Scientist: The target is a DUF1659 domain-containing protein from Natronincola peptidivorans: MPVTKFNESKYASVRFITETDLNGNHKYSTRRVANMKPTATLTAMYNTAASVIGLSKFQAETVVGTEQYQIVES

The starting design is a 76-residue minibinder: SEEEEIERALEEAREAKSAREAYDIMRRHARSITDEQRKEVVEILFDALENSDSSEDKEFRANFANFSKEQLLRLL

Predicted structure:
């Protein structure tokens, strides 16, 4: 019997730089910025996150994708 | 001045033909505008999305589909 994904969810987050101290050290805040269908491509996830970044007062360090699912025998 | 450029950009965004156009105008200034001006940008954007069923804005509408104005502002 094949083993499959179940209840897959997918979302994009952005790690924003919220502060830079006098020594050049960054403080960060990671925000979930896009909920995606499980079938979403990396391009779609990135483009949605980039749209939010484009309006933000903060610089974005990186976009992070998260996928979660149960592993089940079907 | 930068302040005058921002005010002209806001006026241009209010007159934009599409939500995409309004967004592209305002992203140029995103890090230099105030929180009050950023709120206006979000209002302009959502008004443009509400006033158009255009396929031109379809992908762009999808990018913002799961946000209220208030939810988006909290992320910015």

Where do they meet?

Colleague: Mainly along the target's helix from Asn47 to Leu55, the following loop containing Ser56 and Lys57, and a strand from Arg31 to Asn35. All structures and binding effects here are computed, not measured.

Scientist: Do lysines in place of the binder's Leu45 and Leu75 cost us binding?

Colleague: Yes, predicted binding falls sharply, and no reliable complex emerges. Leu75 rests against target Arg31 and Val33, while Leu45 grazes target Leu55. Charges probably suit these greasy surroundings poorly.

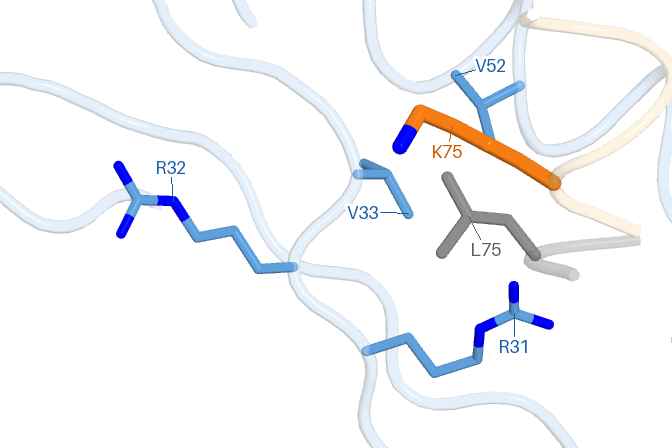
Lysine replacing Leu75 near target Arg31, Val33 and Val52, with old side chains gray, new ones orange and target residues blue. The close-ups each come from a single predicted structure, whose polar contacts are dashed; the text goes by what most predictions agree on, which may be fewer bonds.

Scientist: Weaker or stronger: the binder with lysine in place of its Arg31 and phenylalanine in place of Leu76?

Colleague: Weaker, by prediction, with an uncertain placement. The binder's Arg31 touches target Gln59, and Leu76 nestles against target Val52, Leu55 and Ser56. A ring may fit badly there, though either substitution could be responsible.

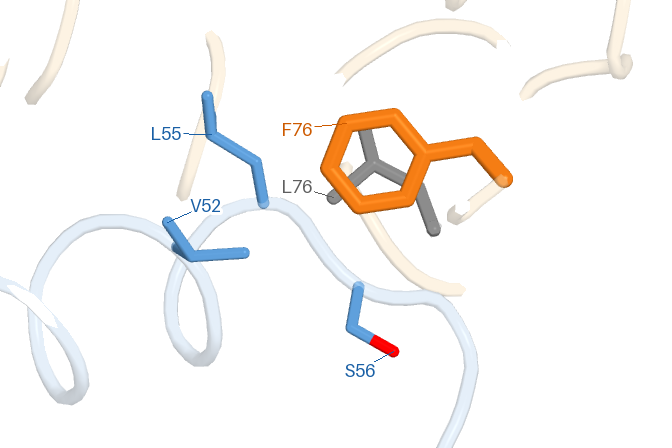
Phenylalanine replacing Leu76 near target Val52, Leu55 and Ser56.

Scientist: Do arginine in place of Gln71 and glutamate in place of Arg74 improve or worsen binding?

Colleague: They improve predicted binding, so this becomes the template, our best design so far. Where the old residues made little contact, Arg71 hydrogen-bonds to target Arg32's backbone, and Glu74's backbone bonds to target Arg31. Removing a positive charge beside that arginine may also help.

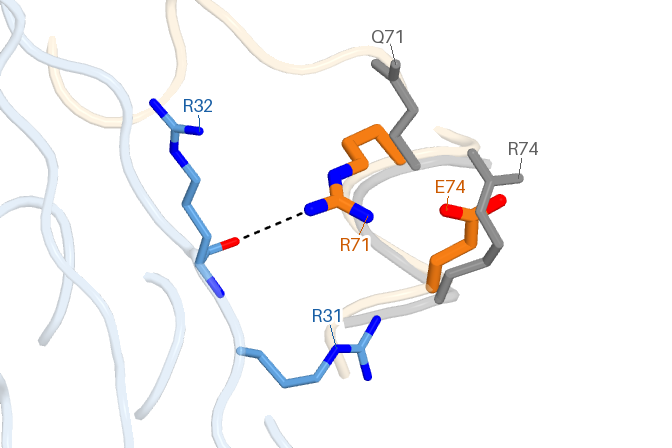
Arginine replacing Gln71 and glutamate replacing Arg74 near target Arg31 and Arg32.

Scientist: With serines in place of Arg38 and Leu76, is binding tightened or loosened?

Colleague: Greatly loosened, the prediction suggests, with no dependable pose. Arg38 bonds to target Leu55's backbone and lies against target Lys57. Serine presumably lacks both that reach and Leu76's nonpolar bulk.

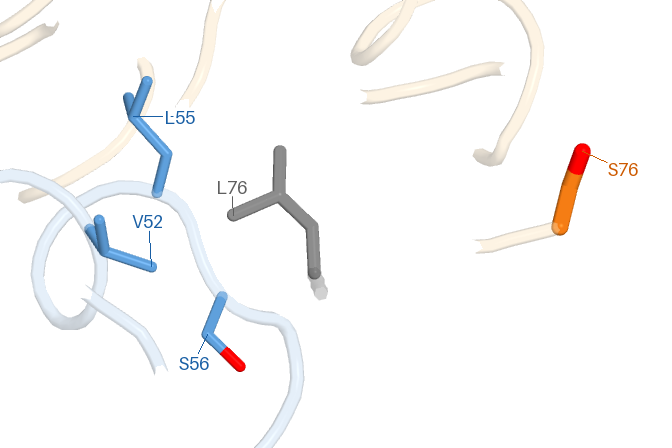
Serine replacing Leu76, overlaid on the template's pose near target Val52, Leu55 and Ser56.

Scientist: Does the variant with lysine in place of Ala30 and glutamine in place of Glu74 lose affinity?

Colleague: Yes, predicted affinity drops. Lys30 trades alanine's packing on target Leu55 for backbone bonds to target Ile53 and Ser56, while position 74 loses its bond to target Arg31. The new bonds apparently don't compensate.

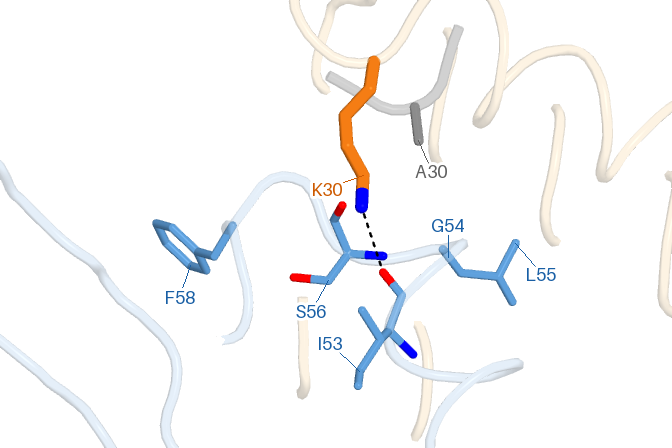
Lysine replacing Ala30 near target Ile53, Leu55 and Ser56.

Scientist: How would glycine in place of Asn66 and arginine in place of Glu74 change engagement?

Colleague: Predicted engagement is about unchanged, and the template stays. Asn66's bond to target Asn35's backbone disappears, as do the bonds from binder positions 71 and 74, so none seems indispensable.

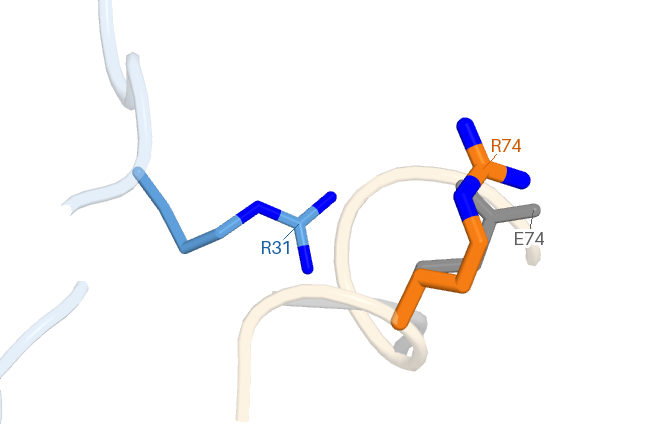
Arginine replacing Glu74 near target Arg31.

Scientist: Do lysines in place of Ala30 and Phe64 cost us anything?

Colleague: Yes, a great deal of predicted binding, and the pose is unresolved. Ala30 sits against target Leu55, Phe64 against target Ser51. The earlier Lys30 variant still docked, which casts suspicion on exchanging the aromatic ring for a charge.

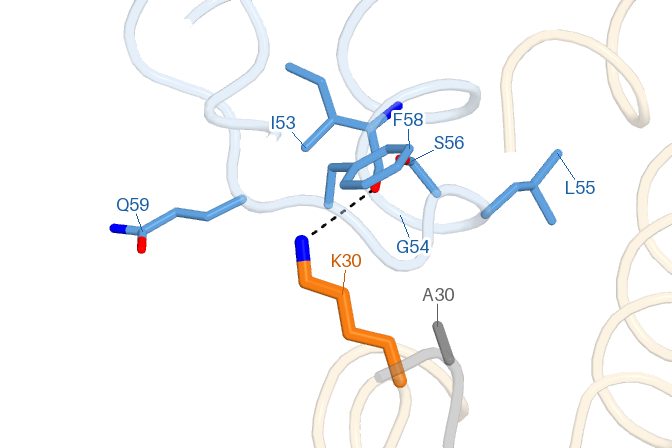
Lysine replacing Ala30 near target Gly54, Leu55 and Ser56.

Scientist: Weaker or stronger: tyrosine in place of Phe67 with valine in place of Leu76?

Colleague: Neither, by prediction, so we keep the template. Valine preserves Leu76's contacts, suggesting a smaller aliphatic group can serve. Tyr67 adds bonds to the backbones of target Val33 and Thr48, but binder Asn63 loses its bond to Thr48.

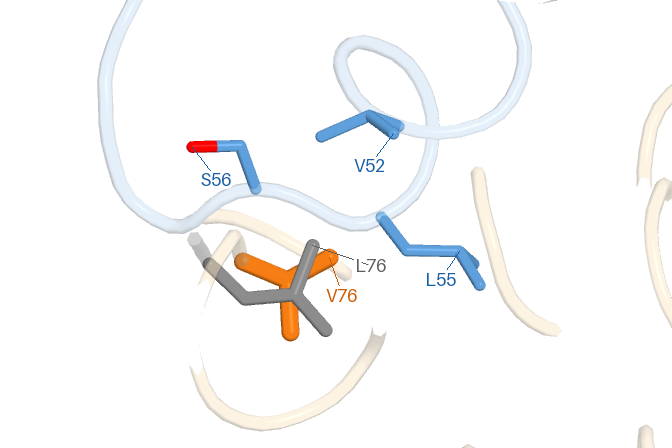
Valine replacing Leu76 near target Val52, Leu55 and Ser56.

Scientist: Do lysine in place of Arg38 and glycine in place of Leu45 improve or worsen binding?

Colleague: They worsen it greatly in the model, leaving no trustworthy complex. Lysine keeps the charge but may not reproduce arginine's bond to target Leu55, and glycine could destabilize the binder's third helix.

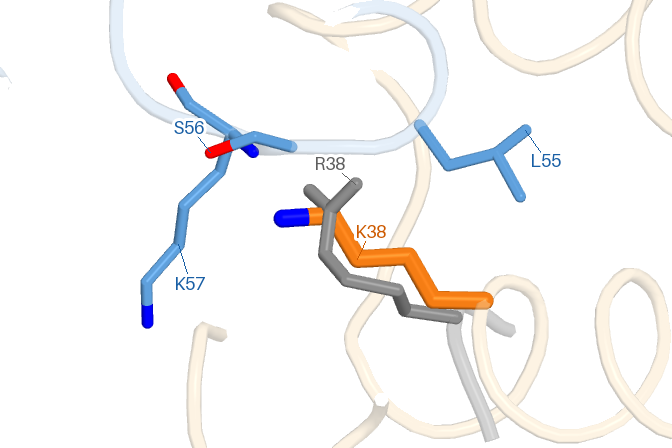
Lysine replacing Arg38, overlaid on the template's pose near target Leu55, Ser56 and Lys57.

Scientist: With lysine in place of Arg20 and methionine in place of Leu72, is binding tightened or loosened?

Colleague: Tightened, by the look of the prediction, and both substitutions enter the template. Leu72 touches target Val52, whereas flexible methionine also reaches target Leu55. That may explain the gain, since neither residue at position 20 makes steady contact.

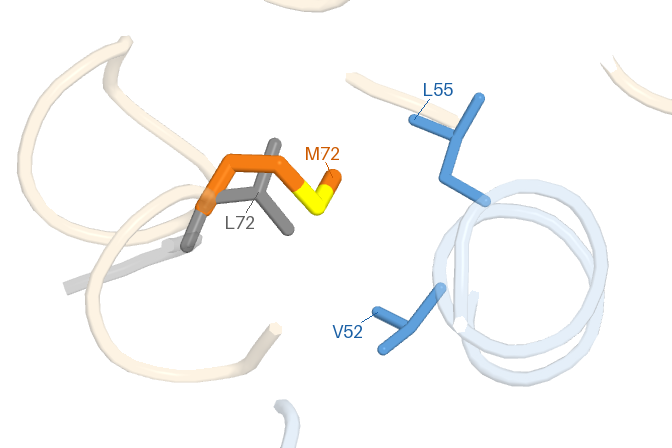
Methionine replacing Leu72 near target Val52 and Leu55.

Scientist: Does the variant with arginine in place of Phe64 and alanine in place of Leu76 lose affinity?

Colleague: Yes, predicted affinity plunges, with no credible docking. Phe64 covers target Ser51, and Leu76 meets target Leu55 and Ser56. Charging one and shortening the other probably strips away nonpolar packing.

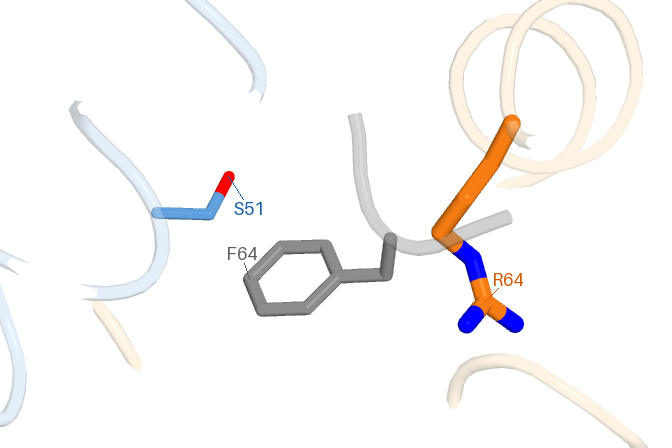
Arginine replacing Phe64, overlaid on the template's pose near target Ser51.

Scientist: How would alanine in place of Glu12 and leucine in place of Phe67 change engagement?

Colleague: They strengthen predicted engagement, giving a new template. Leu67 keeps phenylalanine's contacts with target Thr48 and Val52 but drops Ala34, and position 12 has no steady contact either way. Binder Tyr23 regains target Ser51, though other contacts vanish, so the cause is unclear.

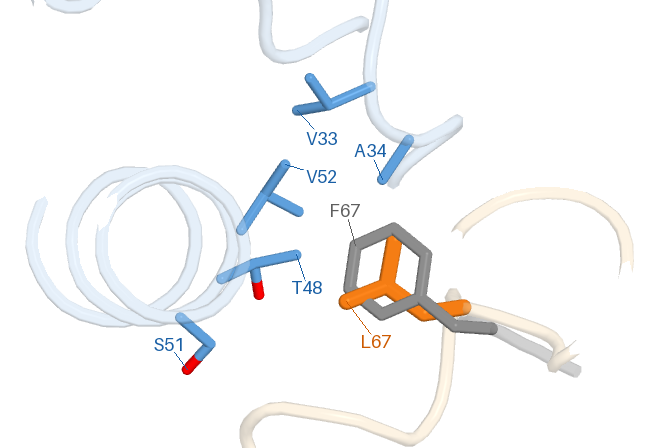
Leucine replacing Phe67 near target Ala34, Thr48 and Val52.

Scientist: Do tryptophans in place of Asp35 and Leu75 cost us binding?

Colleague: Yes, the predicted loss is large. Asp35's salt bridge to target Lys57 is gone. Trp75 reaches target Phe16 but leaves target Arg31, and binder Met72 comes off target Val52, perhaps through crowding.

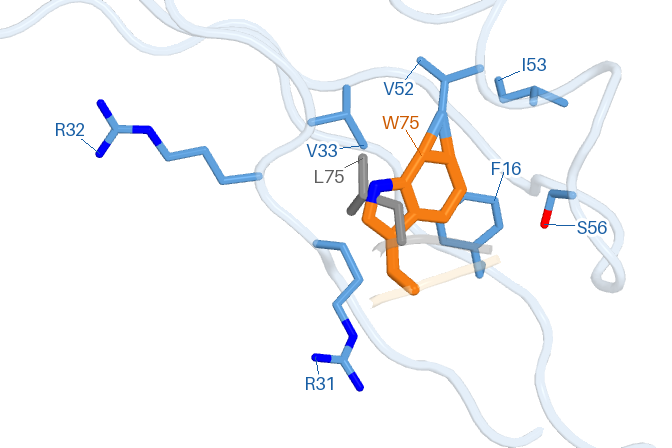
Tryptophan replacing Leu75 near target Phe16, Arg31, Val33 and Val52.

Scientist: Weaker or stronger: tyrosine in place of Arg38 with isoleucine in place of Leu76?

Colleague: Weaker, as modelled. Tyr38 touches target Leu55 but lacks arginine's backbone bond and its contact with target Lys57. Ile76 leaves target Leu55 and Ser56, so the grip on that region seems to slacken twice over.

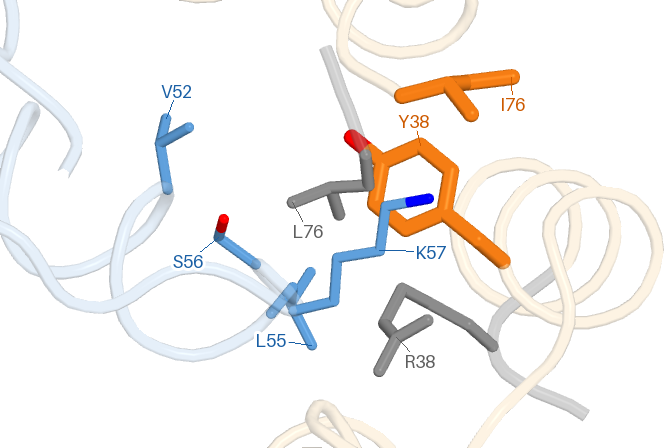
Tyrosine replacing Arg38 and isoleucine replacing Leu76 near target Leu55, Ser56 and Lys57.

Scientist: Do aspartate in place of Leu45 and glutamate in place of Asn63 improve or worsen binding?

Colleague: They worsen predicted binding severely, and no pose is convincing. Asn63 lies against target Asn47. Leu45 only brushes the target, so a charge there might instead disturb the binder's own core.

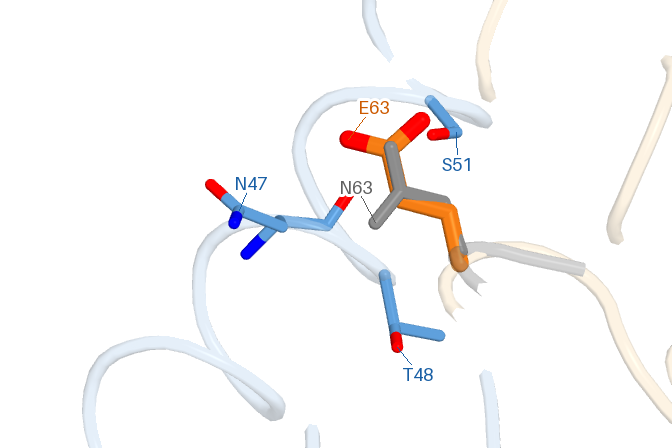
Glutamate replacing Asn63, overlaid on the template's pose near target Asn47, Thr48 and Ser51.

Scientist: With phenylalanines in place of Asn63 and Leu67, is binding tightened or loosened?

Colleague: Much loosened, in the prediction. Phe63 still touches target Asn47 and Phe67 adds target Val33, so the contacts don't explain it. Earlier templates tolerated Phe67, making Phe63 the likelier problem.

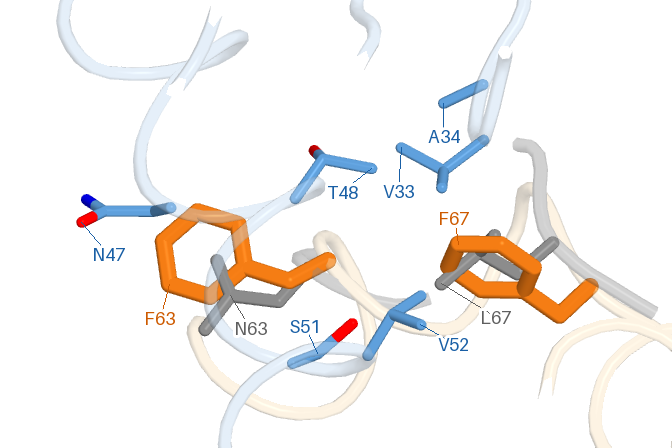
Phenylalanines replacing Asn63 and Leu67 near target Val33, Asn47, Thr48 and Val52.

Scientist: Does the variant with threonine in place of Glu74 and tyrosine in place of Leu76 lose affinity?

Colleague: Yes, modelled affinity falls. Position 74 only skims target Arg31 either way. Tyr76 adds packing and a backbone bond at target Val52, but binder Met72 loses that valine and Arg71 its bond to target Arg32. The ring may displace its neighbors.

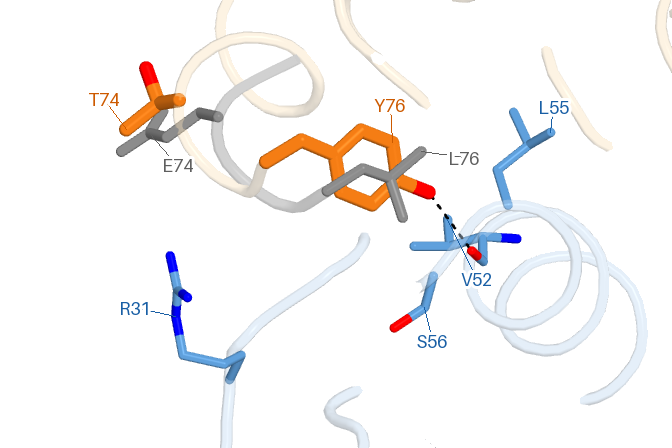
Threonine replacing Glu74 and tyrosine replacing Leu76 near target Arg31, Val52, Leu55 and Ser56.

Scientist: How would aspartate in place of Leu67 and glycine in place of Leu75 change engagement?

Colleague: They greatly weaken predicted engagement, and the binder shifts. Asp67 abandons target Thr48 and Val52 to bond with target Asn35, while Gly75 has no side chain to cover target Val33 and Val52. Losing both leucines probably unseats that end.

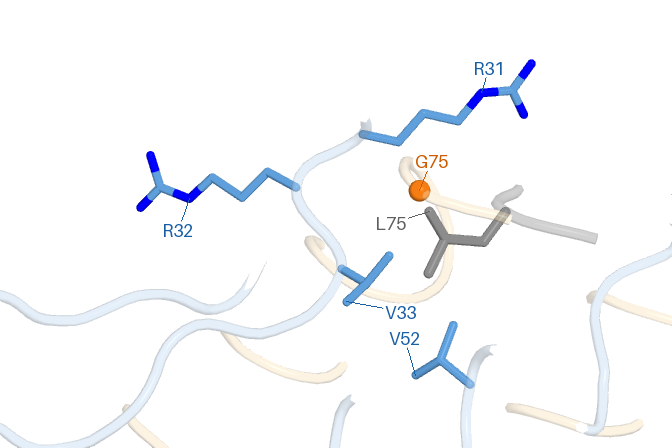
Glycine replacing Leu75 near target Arg31, Val33 and Val52.

Scientist: Which design comes out best?

Colleague: The last template, carrying Ala12, Lys20, Leu67, Arg71, Met72 and Glu74. It has a confident modelled interface and is predicted to bind far better than the start: SEEEEIERALEAAREAKSAKEAYDIMRRHARSITDEQRKEVVEILFDALENSDSSEDKEFRANFANLSKERMLELL

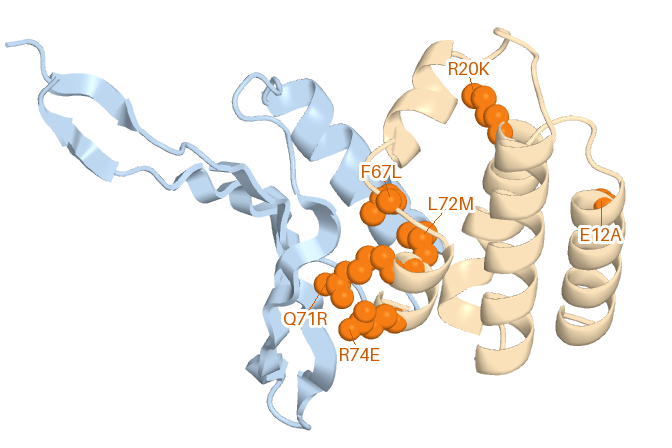
The whole final complex, target pale blue and binder pale orange, with side chains that differ from the start as orange spheres.

Scientist: So what does this target want?

Colleague: The predictions favor nonpolar coverage of its Val33, Val52 and Leu55, supplied by the binder's Ala30, Val41, Leu67, Met72, Leu75 and Leu76, with valine apparently tolerable at 76. Aromatic binder residues Tyr23 and Phe64 cover target Ser51, and Tyr23 also bonds to the helix backbone.

Around that patch, they favor binder Arg38 bonding to target Leu55's backbone, Asp35 pairing with target Lys57, and Asn63 beside target Asn47. Arg71 with Glu74 suits the strand edge, though position 74 seems adaptable.

They disfavor charges at binder positions 30, 45, 63, 64, 67 and 75, rings at 63, 75 and 76, and tiny residues at 45, 75 and 76. Substitutions always come in pairs here, so each preference is an inference, and extra hydrogen bonds alone are no guarantee of better predicted binding.